The target is a GAF domain-containing protein from Erysipelotrichaceae. The site considered here spans helices from both ends of its sequence, an intervening helix and the adjoining loops, and the binder is an antibody Fv.

Target sequence: MKTILNKQICAFLEESDKIAALSNVSACIQMSYKNINWVGFYFVKDDQLILGPFQGKPACTRIPFDKGVCGKCYRDKSVQRIDNVLAFSGHIACDCDSRSELCVPIIVNGKCVGEIDIDSPITSRFGQEEENEMLQAAYDIAQAYLQHHWI

Starting design: VH: EVQLVQSGAEVKKPGSSVKVSCKASGGNFRFSTISWVRQAPGQGLEWMGGILLVYGSANYAQKFQGRVTITADESTSTAYMELSSLRSEDTAVYYCARNLFLRDGDDENYGSWGQGTLVTVSS VL: NFMLTQPHSVSESPGKTVTISCTRSSGSIDIEDVYWYQQRPGSAPTTVIYRDDERPSGVPDRFSGSIDSSSNSASLTISGLKTEDEADYYCQSLDKKTNENVFGGGTKLTVL

Folding the sequences together gives this model.
Amino acid sequence: MKTILNKQICAFLEESDKIAALSNVSACIQMSYKNINWVGFYFVKDDQLILGPFQGKPACTRIPFDKGVCGKCYRDKSVQRIDNVLAFSGHIACDCDSRSELCVPIIVNGKCVGEIDIDSPITSRFGQEEENEMLQAAYDIAQAYLQHHWI
Amino acid sequence: EVQLVQSGAEVKKPGSSVKVSCKASGGNFRFSTISWVRQAPGQGLEWMGGILLVYGSANYAQKFQGRVTITADESTSTAYMELSSLRSEDTAVYYCARNLFLRDGDDENYGSWGQGTLVTVSS
Amino acid sequence: NFMLTQPHSVSESPGKTVTISCTRSSGSIDIEDVYWYQQRPGSAPTTVIYRDDERPSGVPDRFSGSIDSSSNSASLTISGLKTEDEADYYCQSLDKKTNENVFGGGTKLTVL
Repeated sequence: MKTILNKQICAFLEESDKIAALSNVSACIQMSYKNINWVGFYFVKDDQLILGPFQGKPACTRIPFDKGVCGKCYRDKSVQRIDNVLAFSGHIACDCDSRSELCVPIIVNGKCVGEIDIDSPITSRFGQEEENEMLQAAYDIAQAYLQHHWI
Repeated sequence: EVQLVQSGAEVKKPGSSVKVSCKASGGNFRFSTISWVRQAPGQGLEWMGGILLVYGSANYAQKFQGRVTITADESTSTAYMELSSLRSEDTAVYYCARNLFLRDGDDENYGSWGQGTLVTVSS
Repeated sequence: NFMLTQPHSVSESPGKTVTISCTRSSGSIDIEDVYWYQQRPGSAPTTVIYRDDERPSGVPDRFSGSIDSSSNSASLTISGLKTEDEADYYCQSLDKKTNENVFGGGTKLTVL
């Protein structure tokens, strides 16, 4: 069943402009999840991950597909829930205060078009409930890509 | 300024239903959550359910599932709570409360409460 | 649902400081925001703390909220107690597993 946050995200996805919609989605997630220090999107463009709308400190503008938690999320087309980023092989230290991370791919017609990425300053911040909630959010965003022709 | 004005007190017989209204002014009603909370005499606060207006669906506490219906009318900025099959233990003050999930005018948009509506259930 | 446990009552003298605890029975207090409400006799509740430690406009800065992760609890602290602070106080947080809001049992504050 959709959570309250999932329903709020669906409301913001009625907006037909991708940047406006996803800007509000990032803000909505930031307001809903306490003890996070970054939440935002990366988009697949020019054979890399390009920074999209976000909340938090300035972040890496471009992430190669072979680097970081976000790169692994892209390569595997699967959620990456990392309890301790300092132990993650290939971690990109964009924010030295980050300790755990949840990255979820947005899949449209079998292709990863982007990702939801969330960082926390505490370890093990994200559990199965947050993973499931963000997987549902990514699914709803994928439907907005189709509905609003954001491809 | 956000204000929530509720309908007036009601006296009801067991087995009947009551519908309480909650009219909001100020803020963005569409991007609000309206919750219903009751308080029996001498007791604490009890969450009954709530509605996210733009999505149009309500959540209910398991205790009230099947007896409570929460709806809203965006055109009048009014939420409604209907409680059916009333019993004497449903005698309480019923409050609505509003949280806006659109970030604008921060502290004025969190946790506004209506004045309360007394519902008395007696034979 | 988890429970939020508050003391039934607390009392303290005018000008002093009181702390009201709110202990979460399962799941981490760190995951969902805690709200605090004041209810004076015969009145509707009002919000005095939202999102753990933020004050709405008009709430005096002698009201403060805090989280203690090690005891899995939230606290409302009122310094410089005044007789008008005599009220019932409730904490509240979301149970994300059920999408239900959970209130604490309430604490009666007496200012002697």

Every structure here is predicted, and every binding outcome is computed from those structures rather than measured. Binder residues carry the prefix H: or L: for the heavy or light chain and are numbered sequentially along each; target residues have no prefix.

In the starting design, which serves as the first lead, the heavy chain covers the helix bearing K7, Q8, A11 and F12 and forms a salt bridge with E14. The light chain surrounds K34 and pairs lysines with E129 and E133.

The first step is L:I29→W + L:K96→N. In CDR-L1, L:I29 makes a backbone hydrogen bond to K34, while L:K96 in CDR-L3 forms the salt bridge with E133. The predicted result is that binding deteriorates sharply. The variant cannot be placed reliably on the target; added bulk and a lost charge are both plausible causes, and neither mutation is kept.

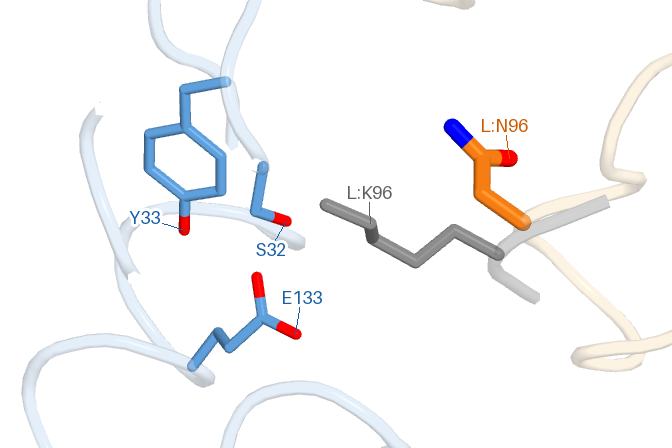
L:K96→N overlaid on the earlier pose near S32, Y33 and E133, with the old side chain gray, the new one orange and target residues blue. In every panel, a dashed line is a polar contact in that particular model; the text follows the consensus of the predictions, so the two can differ.

L:D30→L replaces a CDR-L1 aspartate that makes a backbone hydrogen bond to N35. Set against the current lead, the variant is predicted to bind more weakly and is dropped. The hydrogen bond survives, so the contacts do not explain the loss.

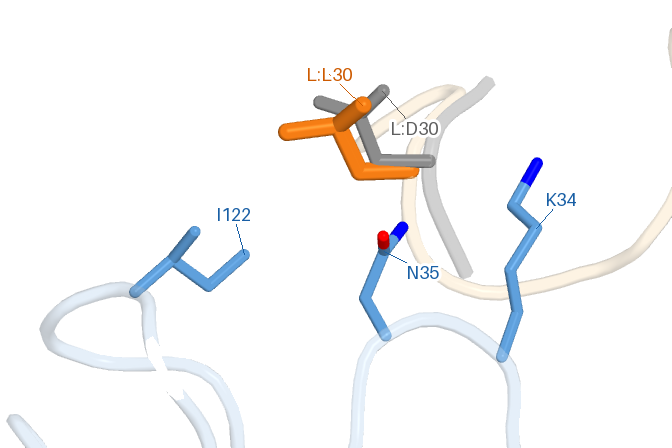
L:D30→L beside K34, N35 and I122.

H:S57→T + L:D30→S alters the same aspartate together with a CDR-H2 serine that hydrogen-bonds to K7. The pair amounts to a downgrade in modelled binding and is set aside. No dependable pose emerges, and the effects of the two mutations cannot be separated.

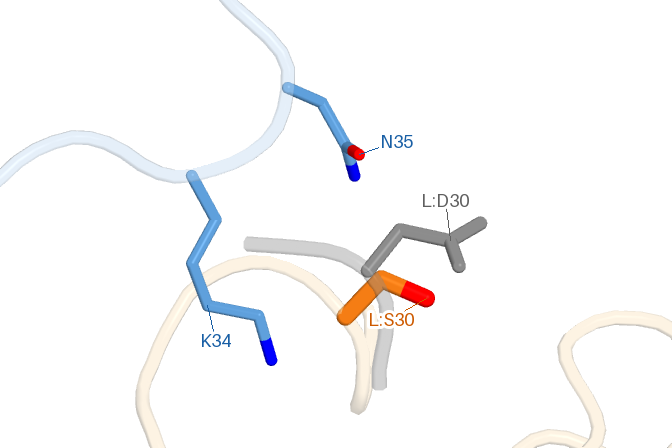
L:D30→S beside K34 and N35.

In H:T33→N + H:Y55→D, the original CDR-H1 threonine only grazes Q8, whereas the CDR-H2 tyrosine lies against K7 and C10. On evaluation, this variant is expected to bind more strongly, and it becomes the current lead. H:N33 remains marginal to Q8, and H:D55 rests against K7, where a carboxylate may complement the lysine's charge, although neither mutation is isolated here. Elsewhere, the backbone hydrogen bond of L:D30 moves from N35 to K34, H:N59 loses its hydrogen bond to K7, and L:I31 leaves R125.

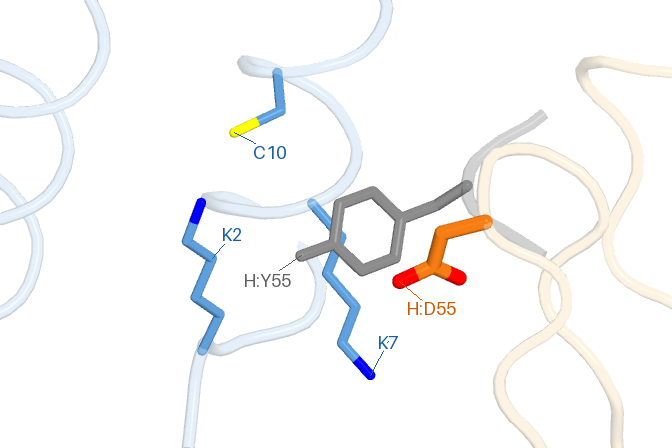
H:Y55→D with K2, K7 and C10.

H:R103→S shortens a CDR-H3 arginine that touches M31 in the starting design but has no stable partner in the current lead. The computed verdict is a roughly equivalent binder, so the lead stands. Serine finds no lasting contact either, suggesting that this side chain contributes little here.

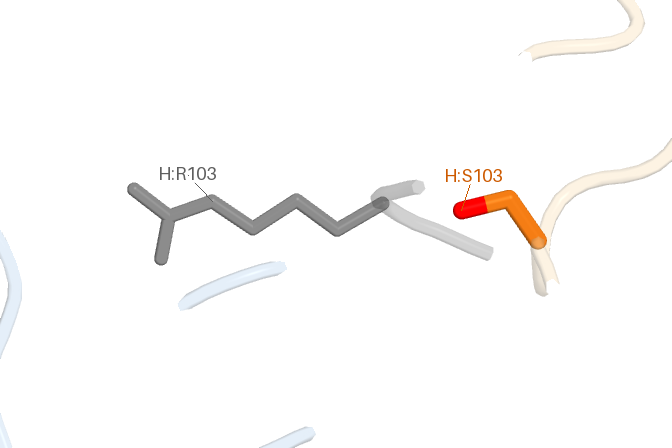
H:R103→S, with the earlier binder overlaid on the new pose and no target residue near enough to draw.

The next step, L:I31→Q + L:N99→E, changes a CDR-L1 isoleucine that brushes K34 and a CDR-L3 asparagine that sits against I4. With these mutations, predicted binding appears enhanced, and both are carried forward. L:E99 keeps the I4 contact and adds a hydrogen bond to that residue's backbone, while L:Q31 only skims K34 and E129, and L:D30 loses its backbone bond to K34. A longer side chain reaching the target's main chain could explain the gain, though the glutamine may share the credit.

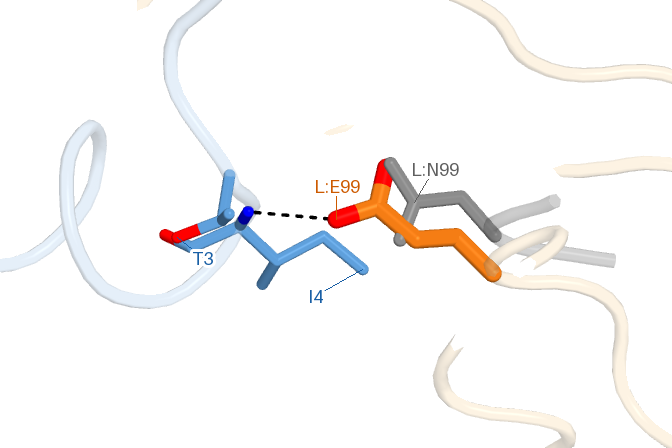
L:N99→E with T3 and I4.

L:D30→L is now made in a background where the aspartate only lightly touches K34 and N35. The upshot is that modelled binding deteriorates, and the aspartate stays. Leucine makes the same faint contacts; one possible reason for the loss is that a hydrophobic group is poorly suited to this polar edge.

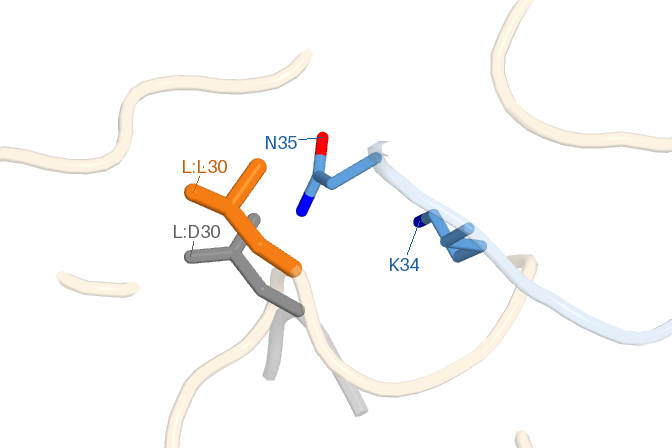
L:D30→L in this background, near K34 and N35.

H:L52→R replaces a CDR-H2 leucine nestled against K7. Compared with the current lead, the variant is predicted to bind far more weakly and is discarded. It yields no trustworthy pose, but a long, positively charged side chain beside a lysine would probably bring both crowding and repulsion.

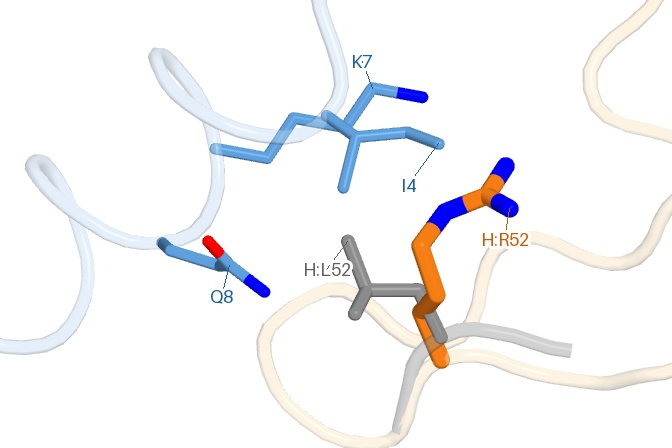
H:L52→R among I4, K7 and Q8.

H:F31→V + H:D55→F changes the CDR-H1 ring that covers A11 and F12, along with the aspartate against K7. This is a large downgrade in computed binding, and the lead is unchanged. The binding geometry is uncertain, so the loss may reflect reduced hydrophobic coverage, removal of the charge near K7, or both.

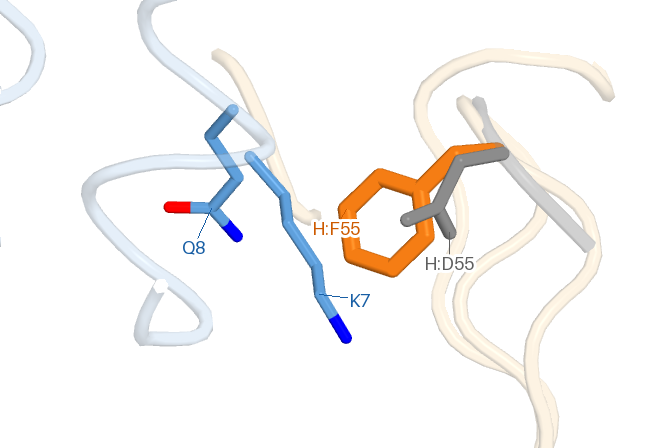
H:D55→F overlaid on the earlier pose near K7 and Q8.

In H:V54→I + L:D33→F, the original CDR-H2 valine contacts A11 and the CDR-L1 aspartate contacts K34. When evaluated, the variant is expected to bind about as strongly as the current lead, and it is not adopted. H:I54 still meets A11, while L:F33 spreads across S32, Y33 and K34. The broader contact brings no evident net benefit, although opposing effects of the two mutations cannot be excluded.

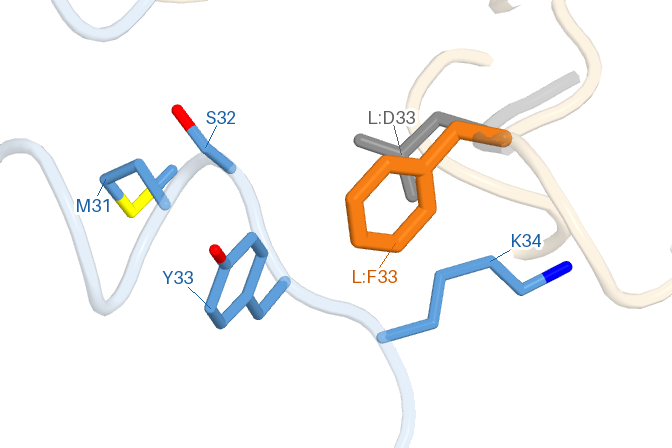
L:D33→F with M31, S32, Y33 and K34.

H:F31→W enlarges the aromatic side chain lying over A11 and F12. The predicted verdict is a comparable binder, and phenylalanine is retained. Tryptophan meets the same two residues, which suggests that the patch accommodates a larger ring without rewarding it.

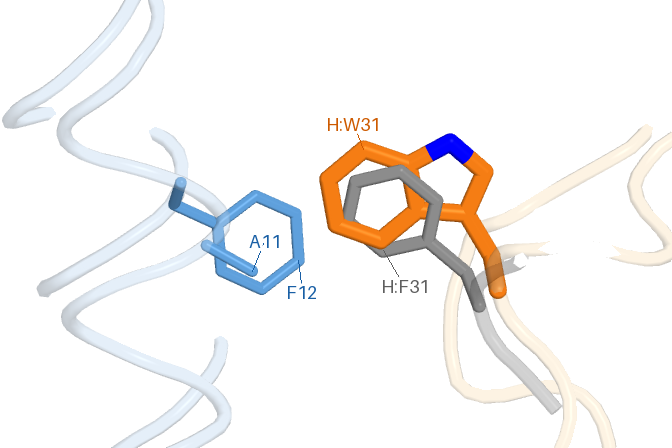
H:F31→W against A11 and F12.

H:D55→A removes the carboxylate from the CDR-H2 residue beside K7. In its presence, modelled binding appears diminished, so the aspartate is kept. Alanine still touches K7, implying that the aspartate offers something beyond simple contact, most likely electrostatic attraction, even though no salt bridge is seen.

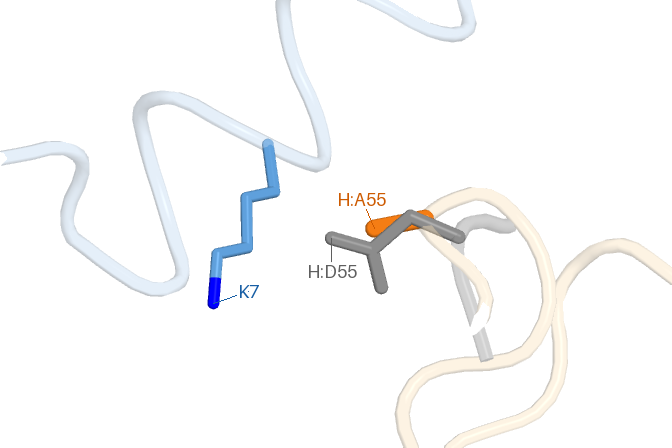
H:D55→A next to K7.

H:F101→L + L:R51→Y alters a CDR-H3 ring that rests on Q8 and F12 and a CDR-L2 arginine that lies against M31 and hydrogen-bonds to its backbone. The result is that predicted binding deteriorates, and neither mutation is retained. H:L101 reaches Q8 but not F12, while L:Y51 lacks the hydrogen bond and scarcely meets M31. Either loss could account for the decline.

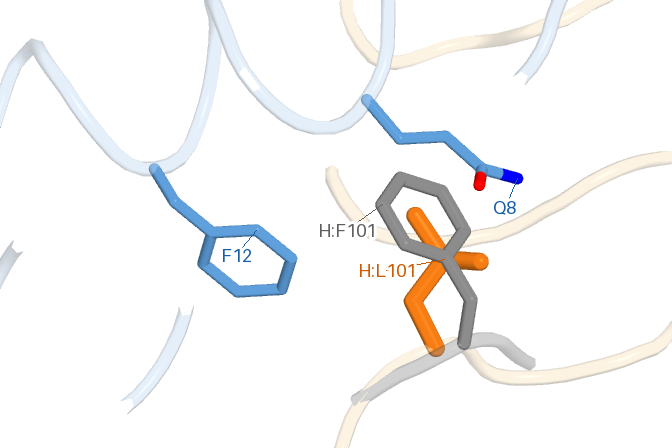
H:F101→L with Q8 and F12.

H:R30→K + H:F101→H varies the same ring along with the CDR-H1 arginine that pairs with E14. Relative to the current lead, the variant is computed to bind much more weakly and is dropped. H:K30 preserves the salt bridge and H:V54 gains a contact with K7, but H:H101 holds only Q8. Both replacements of H:F101 thus give up F12, which points to a need for a large nonpolar ring, although neither is tested alone.

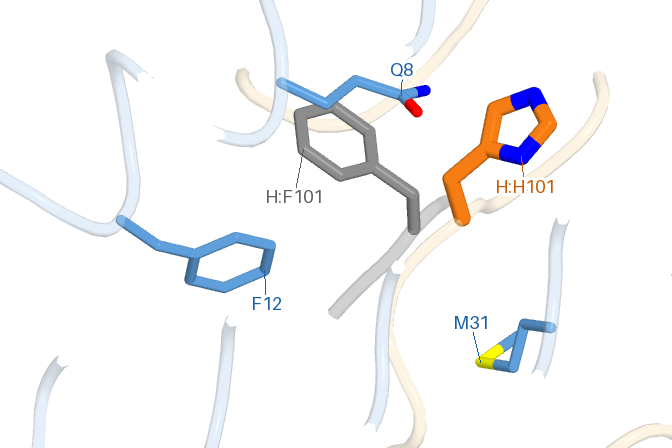
H:F101→H near Q8, F12 and M31.

L:D33→W replaces the CDR-L1 aspartate that lies against K34. With this mutation present, predicted binding appears enhanced, and the variant becomes the current lead. Tryptophan maintains the K34 contact and hydrogen-bonds to the backbone of M31. Its indole offers both a flat face for the lysine's aliphatic chain and an NH donor. Phenylalanine lacks that donor, which may explain why the earlier variant carrying it shows no gain.

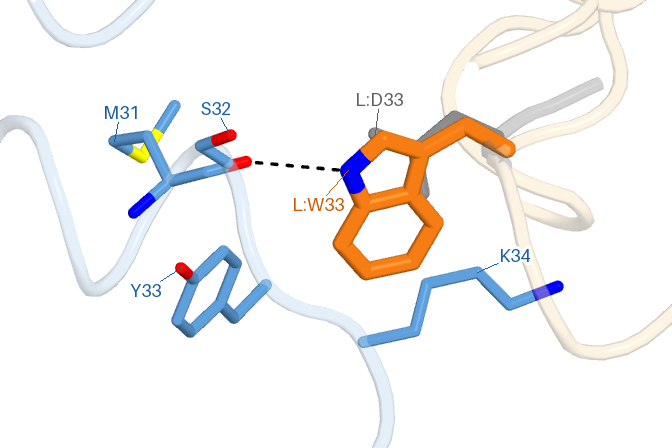
L:D33→W with M31, S32, Y33 and K34.

The best design in the series therefore carries H:T33→N + H:Y55→D + L:I31→Q + L:D33→W + L:N99→E. It is predicted to bind far better than the starting design, and its interface is modelled with confidence.

Final design: VH: EVQLVQSGAEVKKPGSSVKVSCKASGGNFRFSNISWVRQAPGQGLEWMGGILLVDGSANYAQKFQGRVTITADESTSTAYMELSSLRSEDTAVYYCARNLFLRDGDDENYGSWGQGTLVTVSS VL: NFMLTQPHSVSESPGKTVTISCTRSSGSIDQEWVYWYQQRPGSAPTTVIYRDDERPSGVPDRFSGSIDSSSNSASLTISGLKTEDEADYYCQSLDKKTEENVFGGGTKLTVL

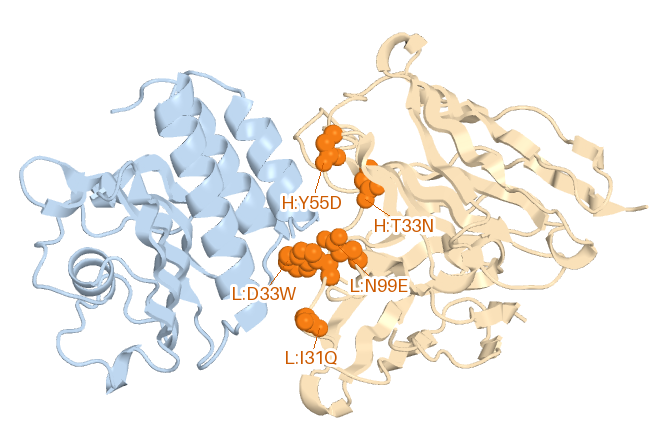
The final complex, with the target pale blue, the binder pale orange and side chains that differ from the start shown as orange spheres.

Taken together, the predictions favor a heavy chain that covers the helix from K7 to F12 with nonpolar side chains: an aromatic ring at H:31, phenylalanine at H:101, and aliphatic residues at H:52, H:54 and H:102. Polar partners border this patch, with H:D55 and H:S57 at K7 and H:R30 at E14. In the light chain, the favored side chains combine packing with a hydrogen bond to the target backbone, as L:W33 does at K34 and M31 and L:E99 does at I4. K34 is further held by backbone bonds from L:I29 and L:E32 and a salt bridge from L:D52, while L:K96 pairs with E133.

The predictions disfavor arginine at H:52, loss of the aspartate at H:55, and leucine in place of aspartate at L:30. Paired mutations also caution, less directly, against shrinking H:F31, replacing H:F101, or combining bulk at L:29 with loss of the charge at L:96. Extra size alone brings little expected benefit; this site appears to reward side chains that match a nearby charge or satisfy an available backbone group.